# Fitting a nanobody to a helical Amborella protein

A tyrosine, set beside a phenylalanine on a short helix, is the most distinctive residue of the site explored here. It belongs to the target, an Amborella trichopoda protein with a bifunctional inhibitor/plant lipid transfer protein/seed storage helical domain.

Target sequence: MKIPYFSVLLSFVLLVSSGLPSANGACDISTLTPCGSAFYNSQPPTPTCCSRLLDQQSCYCQYLKDPRYSGIINSPNGKSILRACKVPIPRC

Starting nanobody: QVQLQESGGGLVQPGGSLRLSCAASGSGIIRLTRGWYRQTPGNQRELVATILSGGSTNYADSLKGRFTISRENAENTVYLQMNSLKPEDTAIYYCKYEVLRAGSGPRDYWGQGTQVTVSS

In silico complex, binder last:
């Protein structure tokens, strides 16, 4: 009798589903918010900013086609940050 | 903390002009759509103009041709040029920024407002 309850307790491993990873390739410009000081205040990009820019580089042509977002990437500061982080300037 | 500061309001005669400005402060954010709204007592705020980060603009139909929205290259400041002002333009003018922060959808932030009075 106690062995079944003991086995059931061992089955209560927390399913901490690391929530299903967003599909890689989903474009989410809010991931670039660590770059705000570089975009708007001409500050050098932080390592976090550069990492996010690299992670999102497949999204840049999508961003450039959207009038809400295009001015962020295509601005003088946006281009400068891409160069500083060694992220290729997209050709679309 | 996102903070918006309007300036440039005041008293002007009919036919005159004013230029409003709105500066935003804050870090760790992305600024998207920006705009100007106005409000008279007892009424809801109404759209005047919006501008997207890519530069596309939209205006209330009745104001087209008299008002121009623009922005600085760094996108921290947005302007409203108001020409050929009429008494009907008397209102409190508010700037609004649509802002992205990490881990959330867009949120709207409003300035405190600046009074524009057009009277003879």
């Amino acid at each position: 009798m106690k062995i079944p309850y003991f086995s059931v307790l061992l089955s209560f491993v927390l399913l901490v589903s690391s929530g299903l990873p967003s599909a890689n390739g989903a474009c989410d410009i809010s991931t670039l918010t660590p770059c705000g000081s570089a975009f708007y205040n001409s500050q050098p990009p932080t390592p976090t900013c550069c990492s996010r820019l690299l992670d999102q580089q497949s999204c840049y042509c999508q961003y450039l086609k959207d009038p809400r977002y295009s001015g962020i990437i295509n601005s003088p500061n946006g281009k400068s940050i891409l160069r500083a982080c060694k992220v290729p300037i997209p050709r679309c | 903390q996102v903070q918006l500061q309007e300036s440039g309001g005041g008293l002007v005669q009919p036919g005159g002009s004013l230029r409003l400005s709105c500066a935003a402060s804050g870090s760790g954010i992305i600024r998207l759509t920006r705009g100007w709204y106005r409000q008279t007592p007892g009424n809801q705020r109404e759209l005047v103009a919006t501008i997207l980060s890519g530069g596309s603009t939209n205006y209330a139909d009745s104001l087209k041709g008299r008002f121009t929205i623009s922005r600085e290259n760094a996108e921290n400041t947005v302007y409203l040029q108001m020409n050929s002002l009429k008494p009907e333009d008397t209102a409190i003018y508010y700037c609004k920024y649509e802002v992205l922060r990490a881990g959330s959808g867009p949120r709207d932030y409003w300035g405190q407002g600046t009074q524009v009075t057009v009277s003879s």

Every structure and every change in binding described here was computed, not measured. Residues are numbered sequentially along each chain, without an antibody numbering scheme. Each mutant was built from, and compared with, the best design so far, called the template.

## 1. S53W

The starting nanobody had no reliable docking position, so its CDR2 residue Ser53 had no known partners. Tryptophan here was predicted to be harmless but no real gain, and the template stayed. Trp53 lay against the target's Phe39, Tyr40, Gly71 and Ile72 and hydrogen-bonded to the Gly71 backbone. These contacts do not explain the lack of improvement.

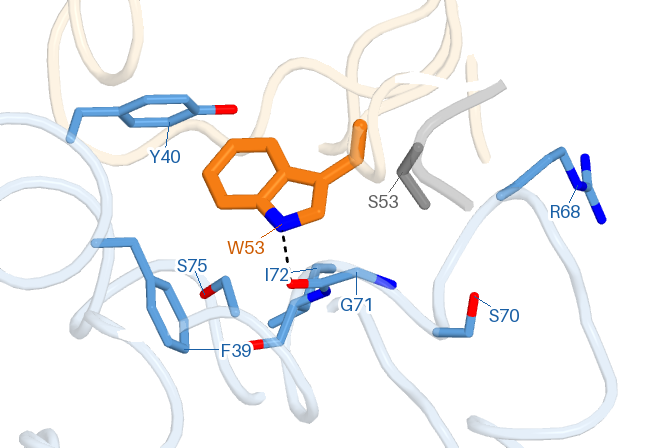
S53W near the target's Phe39, Tyr40, Gly71 and Ile72, with the old side chain gray, the new one orange and target residues blue. In every panel, a dashed line is a polar contact in that particular model; some don't hold up in repeat predictions, and the text doesn't count them.

## 2. T33F/S53A/G54V

Three hydrophobic replacements went in at the binder's Thr33 (CDR1), Ser53 and Gly54 (CDR2), none with established contacts. The mutant came out behind in the prediction. It still could not be placed reliably, so no single replacement could be blamed.

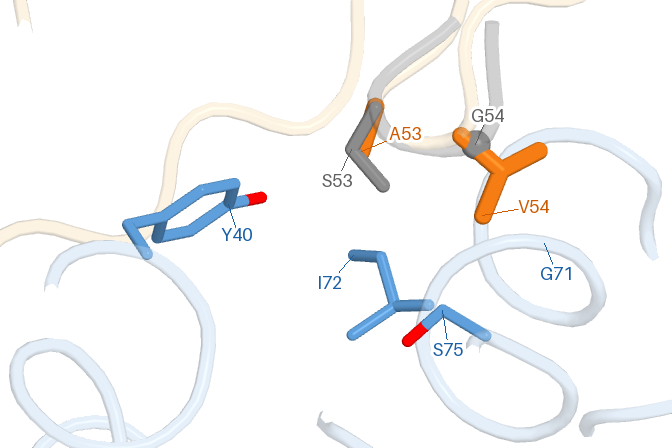
S53A and G54V near the target's Tyr40 and Ile72, with the old binder overlaid on the new pose.

## 3. E98T/R101K

In CDR3 of the undocked template, Glu98 gave up its negative charge while Arg101 became another positive residue. The calculation disfavored the pair. Docking remained uncertain, leaving no contacts to explain why.

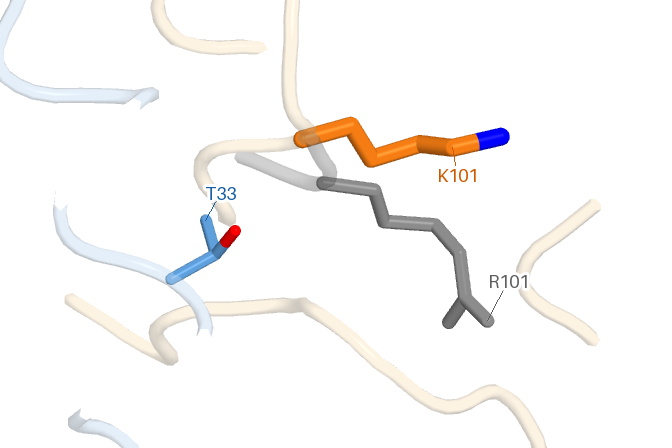
R101K beside the target's Thr33.

## 4. T33W

The binder's Thr33, still without a defined partner, became tryptophan. This was a poorer predicted binder, again with no settled position. Neither mutant with an aromatic ring here had helped.

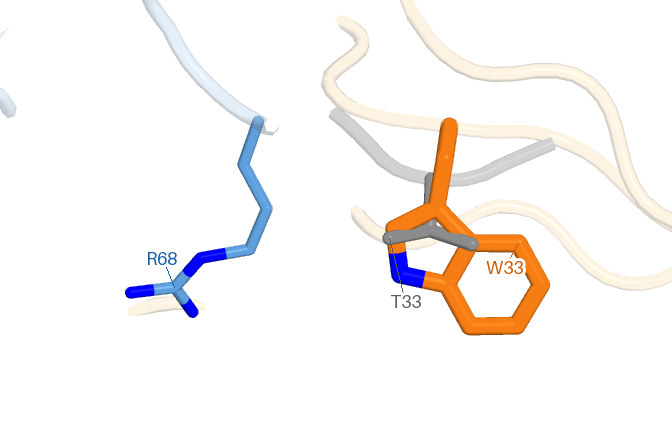
T33W beside the target's Arg68.

## 5. S53R

Ser53, with no assigned contacts, was replaced by long, positively charged arginine. The mutant scored below the template. Its placement was too uncertain to suggest a cause.

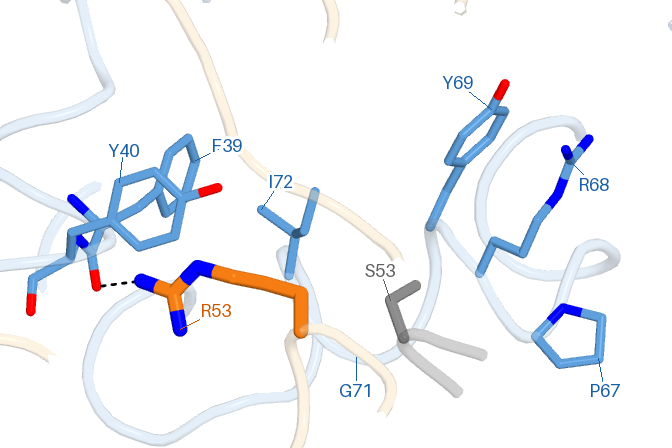
S53R near the target's Phe39, Tyr40, Arg68 and Ile72.

## 6. G54Y

Gly54 in CDR2 had neither a side chain nor known contacts. With tyrosine there, the nanobody was a better predicted binder and became the template. Tyr54 rested on the target's Gly71, Ile72 and Ser75 and hydrogen-bonded to the Phe39 backbone. Glycine leaves a helix surface open for a flat ring, so tyrosine probably supplied an anchor that combined close packing with a polar tip.

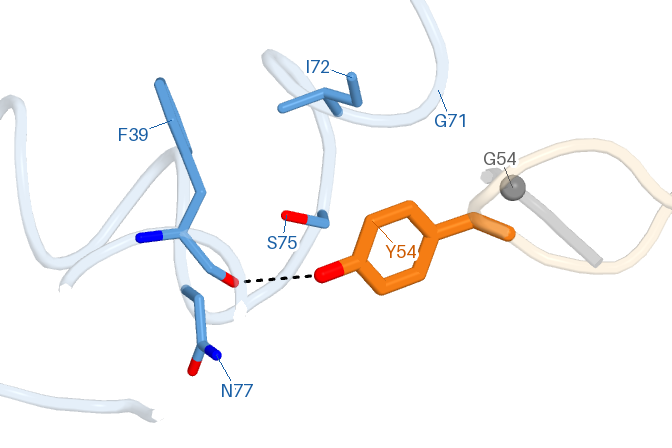
G54Y near the target's Phe39, Gly71, Ile72 and Ser75, with the old binder overlaid on the new pose.

## 7. G28L

In CDR1, Gly28 only grazed the target's Thr33. Replacing it with leucine was predicted to be helpful, and the change was kept. Leu28 met the target's Ser37, while the binder's Arg31 gained packing on target Tyr40 and its Leu100 on target Thr33. The benefit may have come from settling the loops as well as from the added side chain.

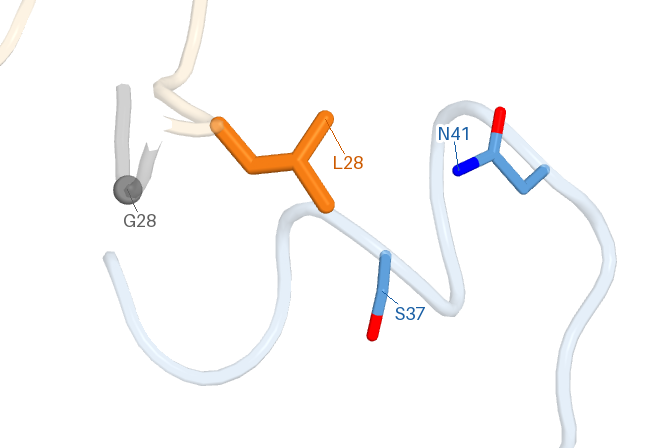
G28L near the target's Ser37 and Asn41, with the old binder overlaid on the new pose.

## 8. S53P/A102L

The binder's Ser53 now hydrogen-bonded to target Tyr40, and Ala102 in CDR3 brushed target Ser30 and Thr33. With proline and leucine in their places, the mutant came out ahead in the prediction, and both were carried forward.

Pro53 packed against the target's Arg68 and Ile72, and Leu102 against its Thr31. The binder's Ile30 moved from target Tyr40 to Leu32 and Phe39. Leu28 gained a backbone hydrogen bond to target Thr33, while Leu100 lost its packing there and on Ser30. New nonpolar contacts plausibly outweighed the losses, though neither replacement was tested alone.

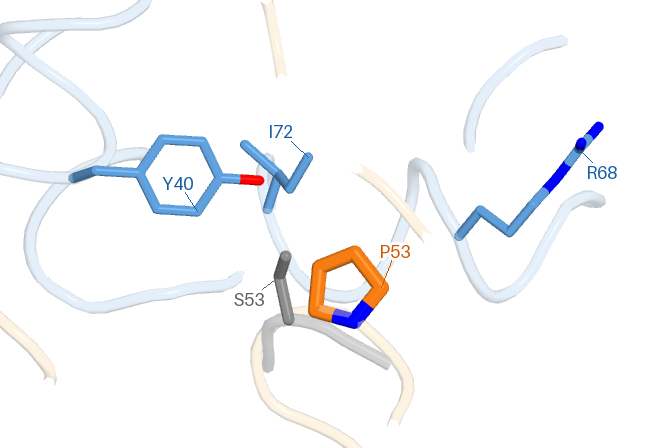
S53P near the target's Tyr40, Arg68 and Ile72.

## 9. R101K

Arg101 in CDR3 made only glancing contact with the target's Ser30 and Thr33. Lysine scored about level with it and was not adopted. Lys101 skimmed the same residues, suggesting that either positive side chain sufficed at this peripheral position.

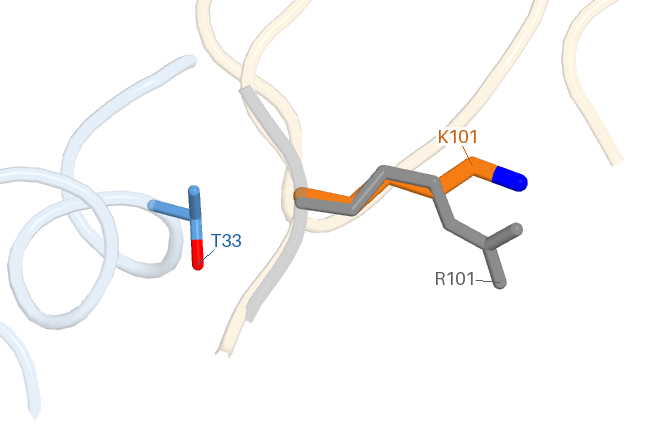
R101K next to the target's Thr33.

## 10. Y54H

The binder's Tyr54 covered the target's Tyr40, Gly71, Ile72 and Ser75 and hydrogen-bonded to the Phe39 backbone. Histidine in its place was predicted to be harmful. His54 merely brushed target Pro67 and Gly71. Its smaller, more polar ring apparently could not span the patch.

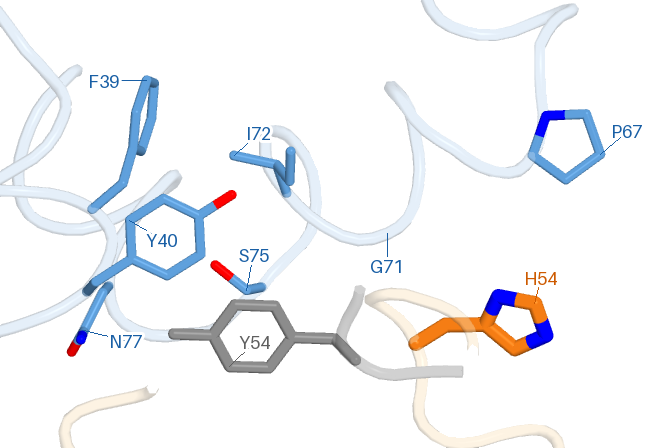
Y54H near the target's Phe39, Tyr40, Pro67, Gly71 and Ile72.

## 11. R31V/R34M/G105P

In CDR1, Arg31 made a backbone hydrogen bond to target Tyr40, which Arg34 scarcely reached. Gly105 in CDR3 had no lasting contact. The triple mutant was a far better predicted binder and became the template.

Val31 kept the hydrogen bond, while Met34 and Pro105 had no steady partners. The binder's Ile30 traded target Leu32 for Gly36 and Tyr40, Leu100 regained target Ser30, and Leu28 lost its backbone bond to target Thr33. The gain was probably indirect. Removing two positive charges may have eased the approach to an arginine-bearing surface, and proline may have stiffened CDR3, but their shares could not be separated.

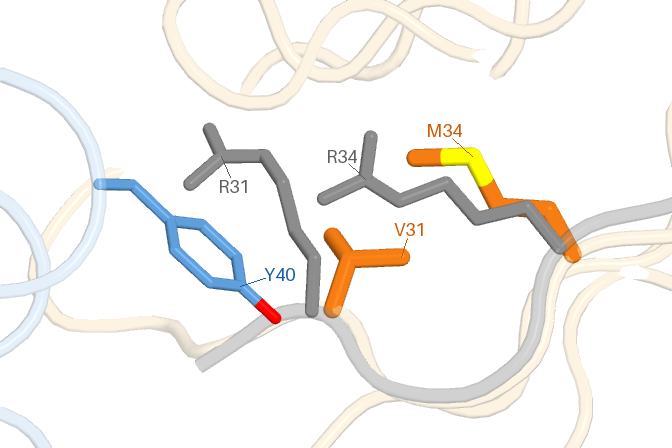
R31V and R34M near the target's Tyr40.

## 12. L28F/V31K/L102S

The binder's Leu28 now sat on target Pro34, Val31 bonded through the backbone to Tyr40, and Leu102 leaned on Thr31. Changing them to phenylalanine, lysine and serine was strongly disfavored by the calculation. Reliable docking was lost. Extra bulk, restored positive charge or lost hydrophobic packing could each have contributed.

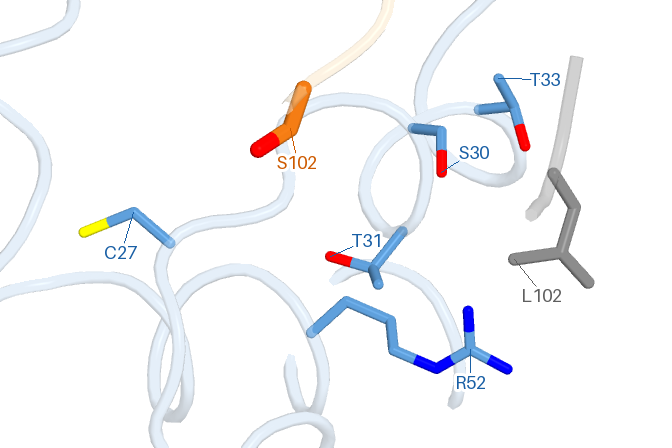
L102S near the target's Ser30, Thr31 and Arg52, with the mutant overlaid on the template's pose.

## 13. L28F/I30M/Y54W

This mutant altered three packing residues: Leu28 on target Pro34, Ile30 on target Thr33, Gly36 and Tyr40, and Tyr54 on target Tyr40, Gly71, Ile72 and Ser75. It scored far below the template and no longer docked convincingly. All three replacements were hydrophobic, which suggested that shape mattered too.

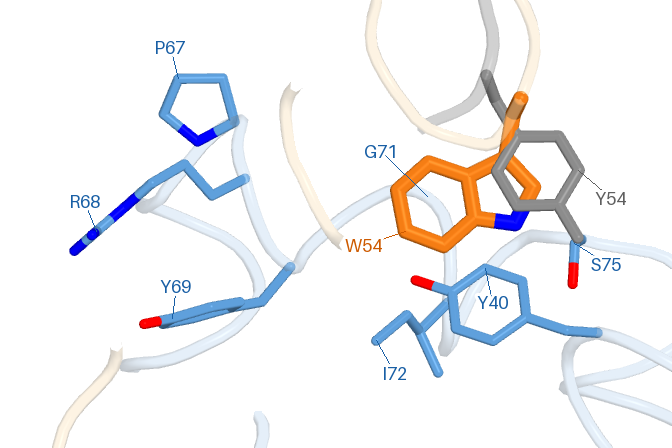
Y54W near the target's Tyr40, Gly71, Ile72 and Ser75.

## 14. I30W

The binder's Ile30, nestled against the target's Thr33, Gly36 and Tyr40, was now changed alone. Tryptophan was predicted to be very harmful, and no dependable complex emerged. A space that suited isoleucine was probably too tight for two fused rings.

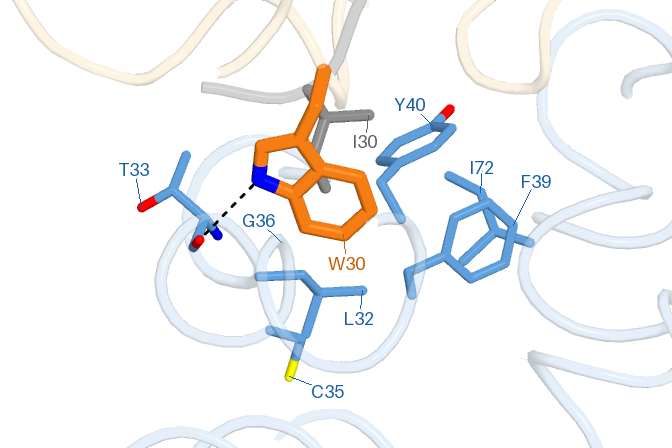
I30W among the target's Thr33, Gly36, Phe39 and Tyr40.

## 15. G103L

Gly103 in CDR3 formed a backbone hydrogen bond with the target's Ser30. The leucine mutant came out far behind in the prediction. The bond survived, so the contacts did not explain the drop. The loop may need a backbone shape, or a close approach, that only glycine easily allows.

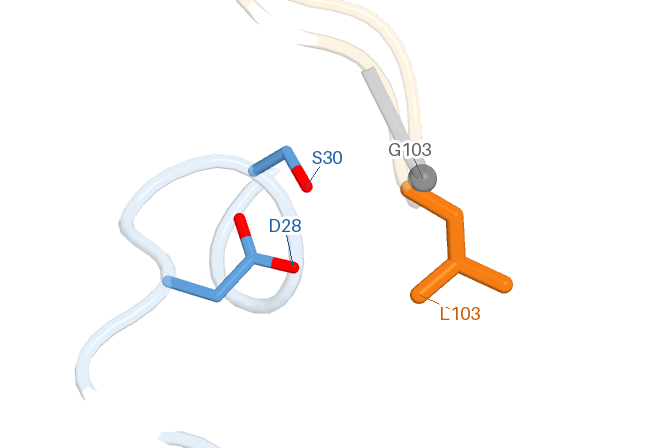
G103L near the target's Asp28 and Ser30.

## 16. I29F/Y54G

The binder's Ile29 lightly touched target Thr33 and Gly36, while Tyr54 covered target Tyr40, Gly71, Ile72 and Ser75. Enlarging the first and reverting the second gave a much poorer predicted binder with no trustworthy placement. Losing the ring that had helped in mutant 6 was a likely cause, although Phe29 may have contributed.

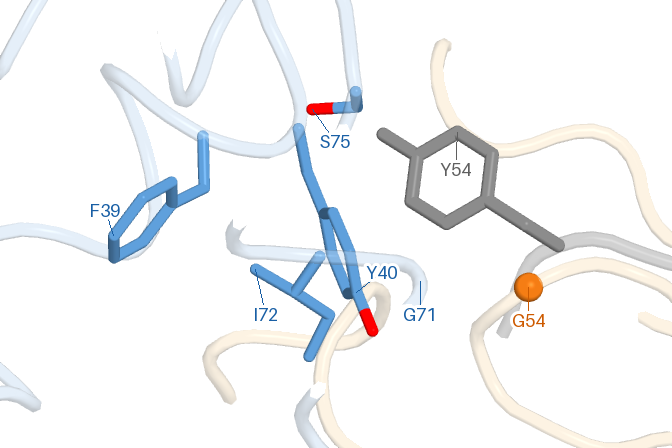
Y54G near the target's Tyr40, Gly71 and Ile72, with the mutant overlaid on the template's pose.

## 17. Y54H/L100V/L102R

Tyr54, on that same patch, was replaced along with two CDR3 leucines: Leu100 on the target's Ile29, Ser30 and Thr33, and Leu102 on its Thr31. The calculation heavily disfavored the combination.

His54 retained only target Gly71, the shorter Val100 lost target Thr33, and Arg102 came close to the target's like-charged Arg52. Other contacts shifted, including a new backbone hydrogen bond between framework Ala74 and target Tyr40. Histidine had already hurt alone, and thinner packing and repulsion probably added to the cost.

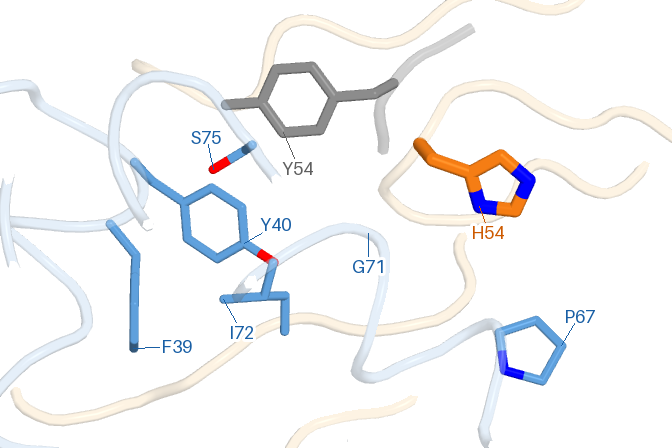
Y54H near the target's Tyr40, Gly71, Ile72 and Ser75.

## 18. P106W

Pro106 in CDR3 just reached the target's Arg68 and Tyr69. With tryptophan there, the mutant scored well below the template and lost its defined position. Such slight contacts hardly explained this, so proline may have been shaping the loop, or tryptophan may have crowded the interface.

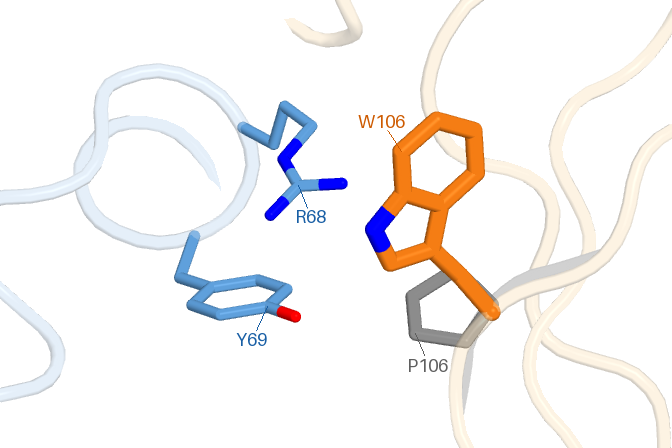
P106W near the target's Arg68 and Tyr69, with the mutant overlaid on the template's pose.

## The best design

Mutant 11 was the best overall, carrying G28L/R31V/R34M/S53P/G54Y/A102L/G105P. It was a far better predicted binder than the starting nanobody, with a confidently modelled interface.

Final sequence: QVQLQESGGGLVQPGGSLRLSCAASGSLIIVLTMGWYRQTPGNQRELVATILPYGSTNYADSLKGRFTISRENAENTVYLQMNSLKPEDTAIYYCKYEVLRLGSPPRDYWGQGTQVTVSS

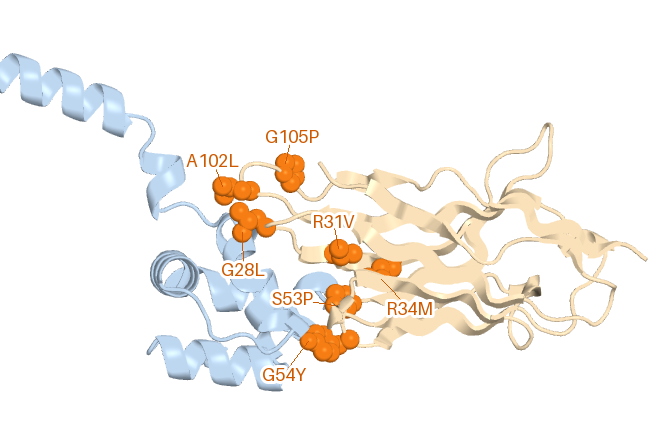
The final complex, with the target pale blue, the binder pale orange and side chains that differ from the start as orange spheres.

## What this target wants

The predictions favored enclosing the target's Tyr40 with the binder's Ile30, Pro53, Tyr54 and framework Asn73, plus a backbone hydrogen bond from Val31. The best-supported choices were tyrosine at 54, lying across target Gly71 and Ile72, and a compact aliphatic side chain at 30.

Along the target's helix from Ile29 to Pro34, the favored design placed leucines at binder positions 28, 100 and 102, with Gly103 bonded to target Ser30. The binder's Leu32 and Leu52 covered target Pro67 to Tyr69, and Glu98 formed a salt bridge with target Arg68, though none of these three was tested alone.

The calculations argued against histidine at binder position 54, tryptophan at 30 or 106, and leucine at 103. Less directly, they disfavored positive charge at 31, or at 102 near the target's Arg52. Overall, they preferred closely fitted, mostly nonpolar side chains, with Gly103 and Pro106 left in place.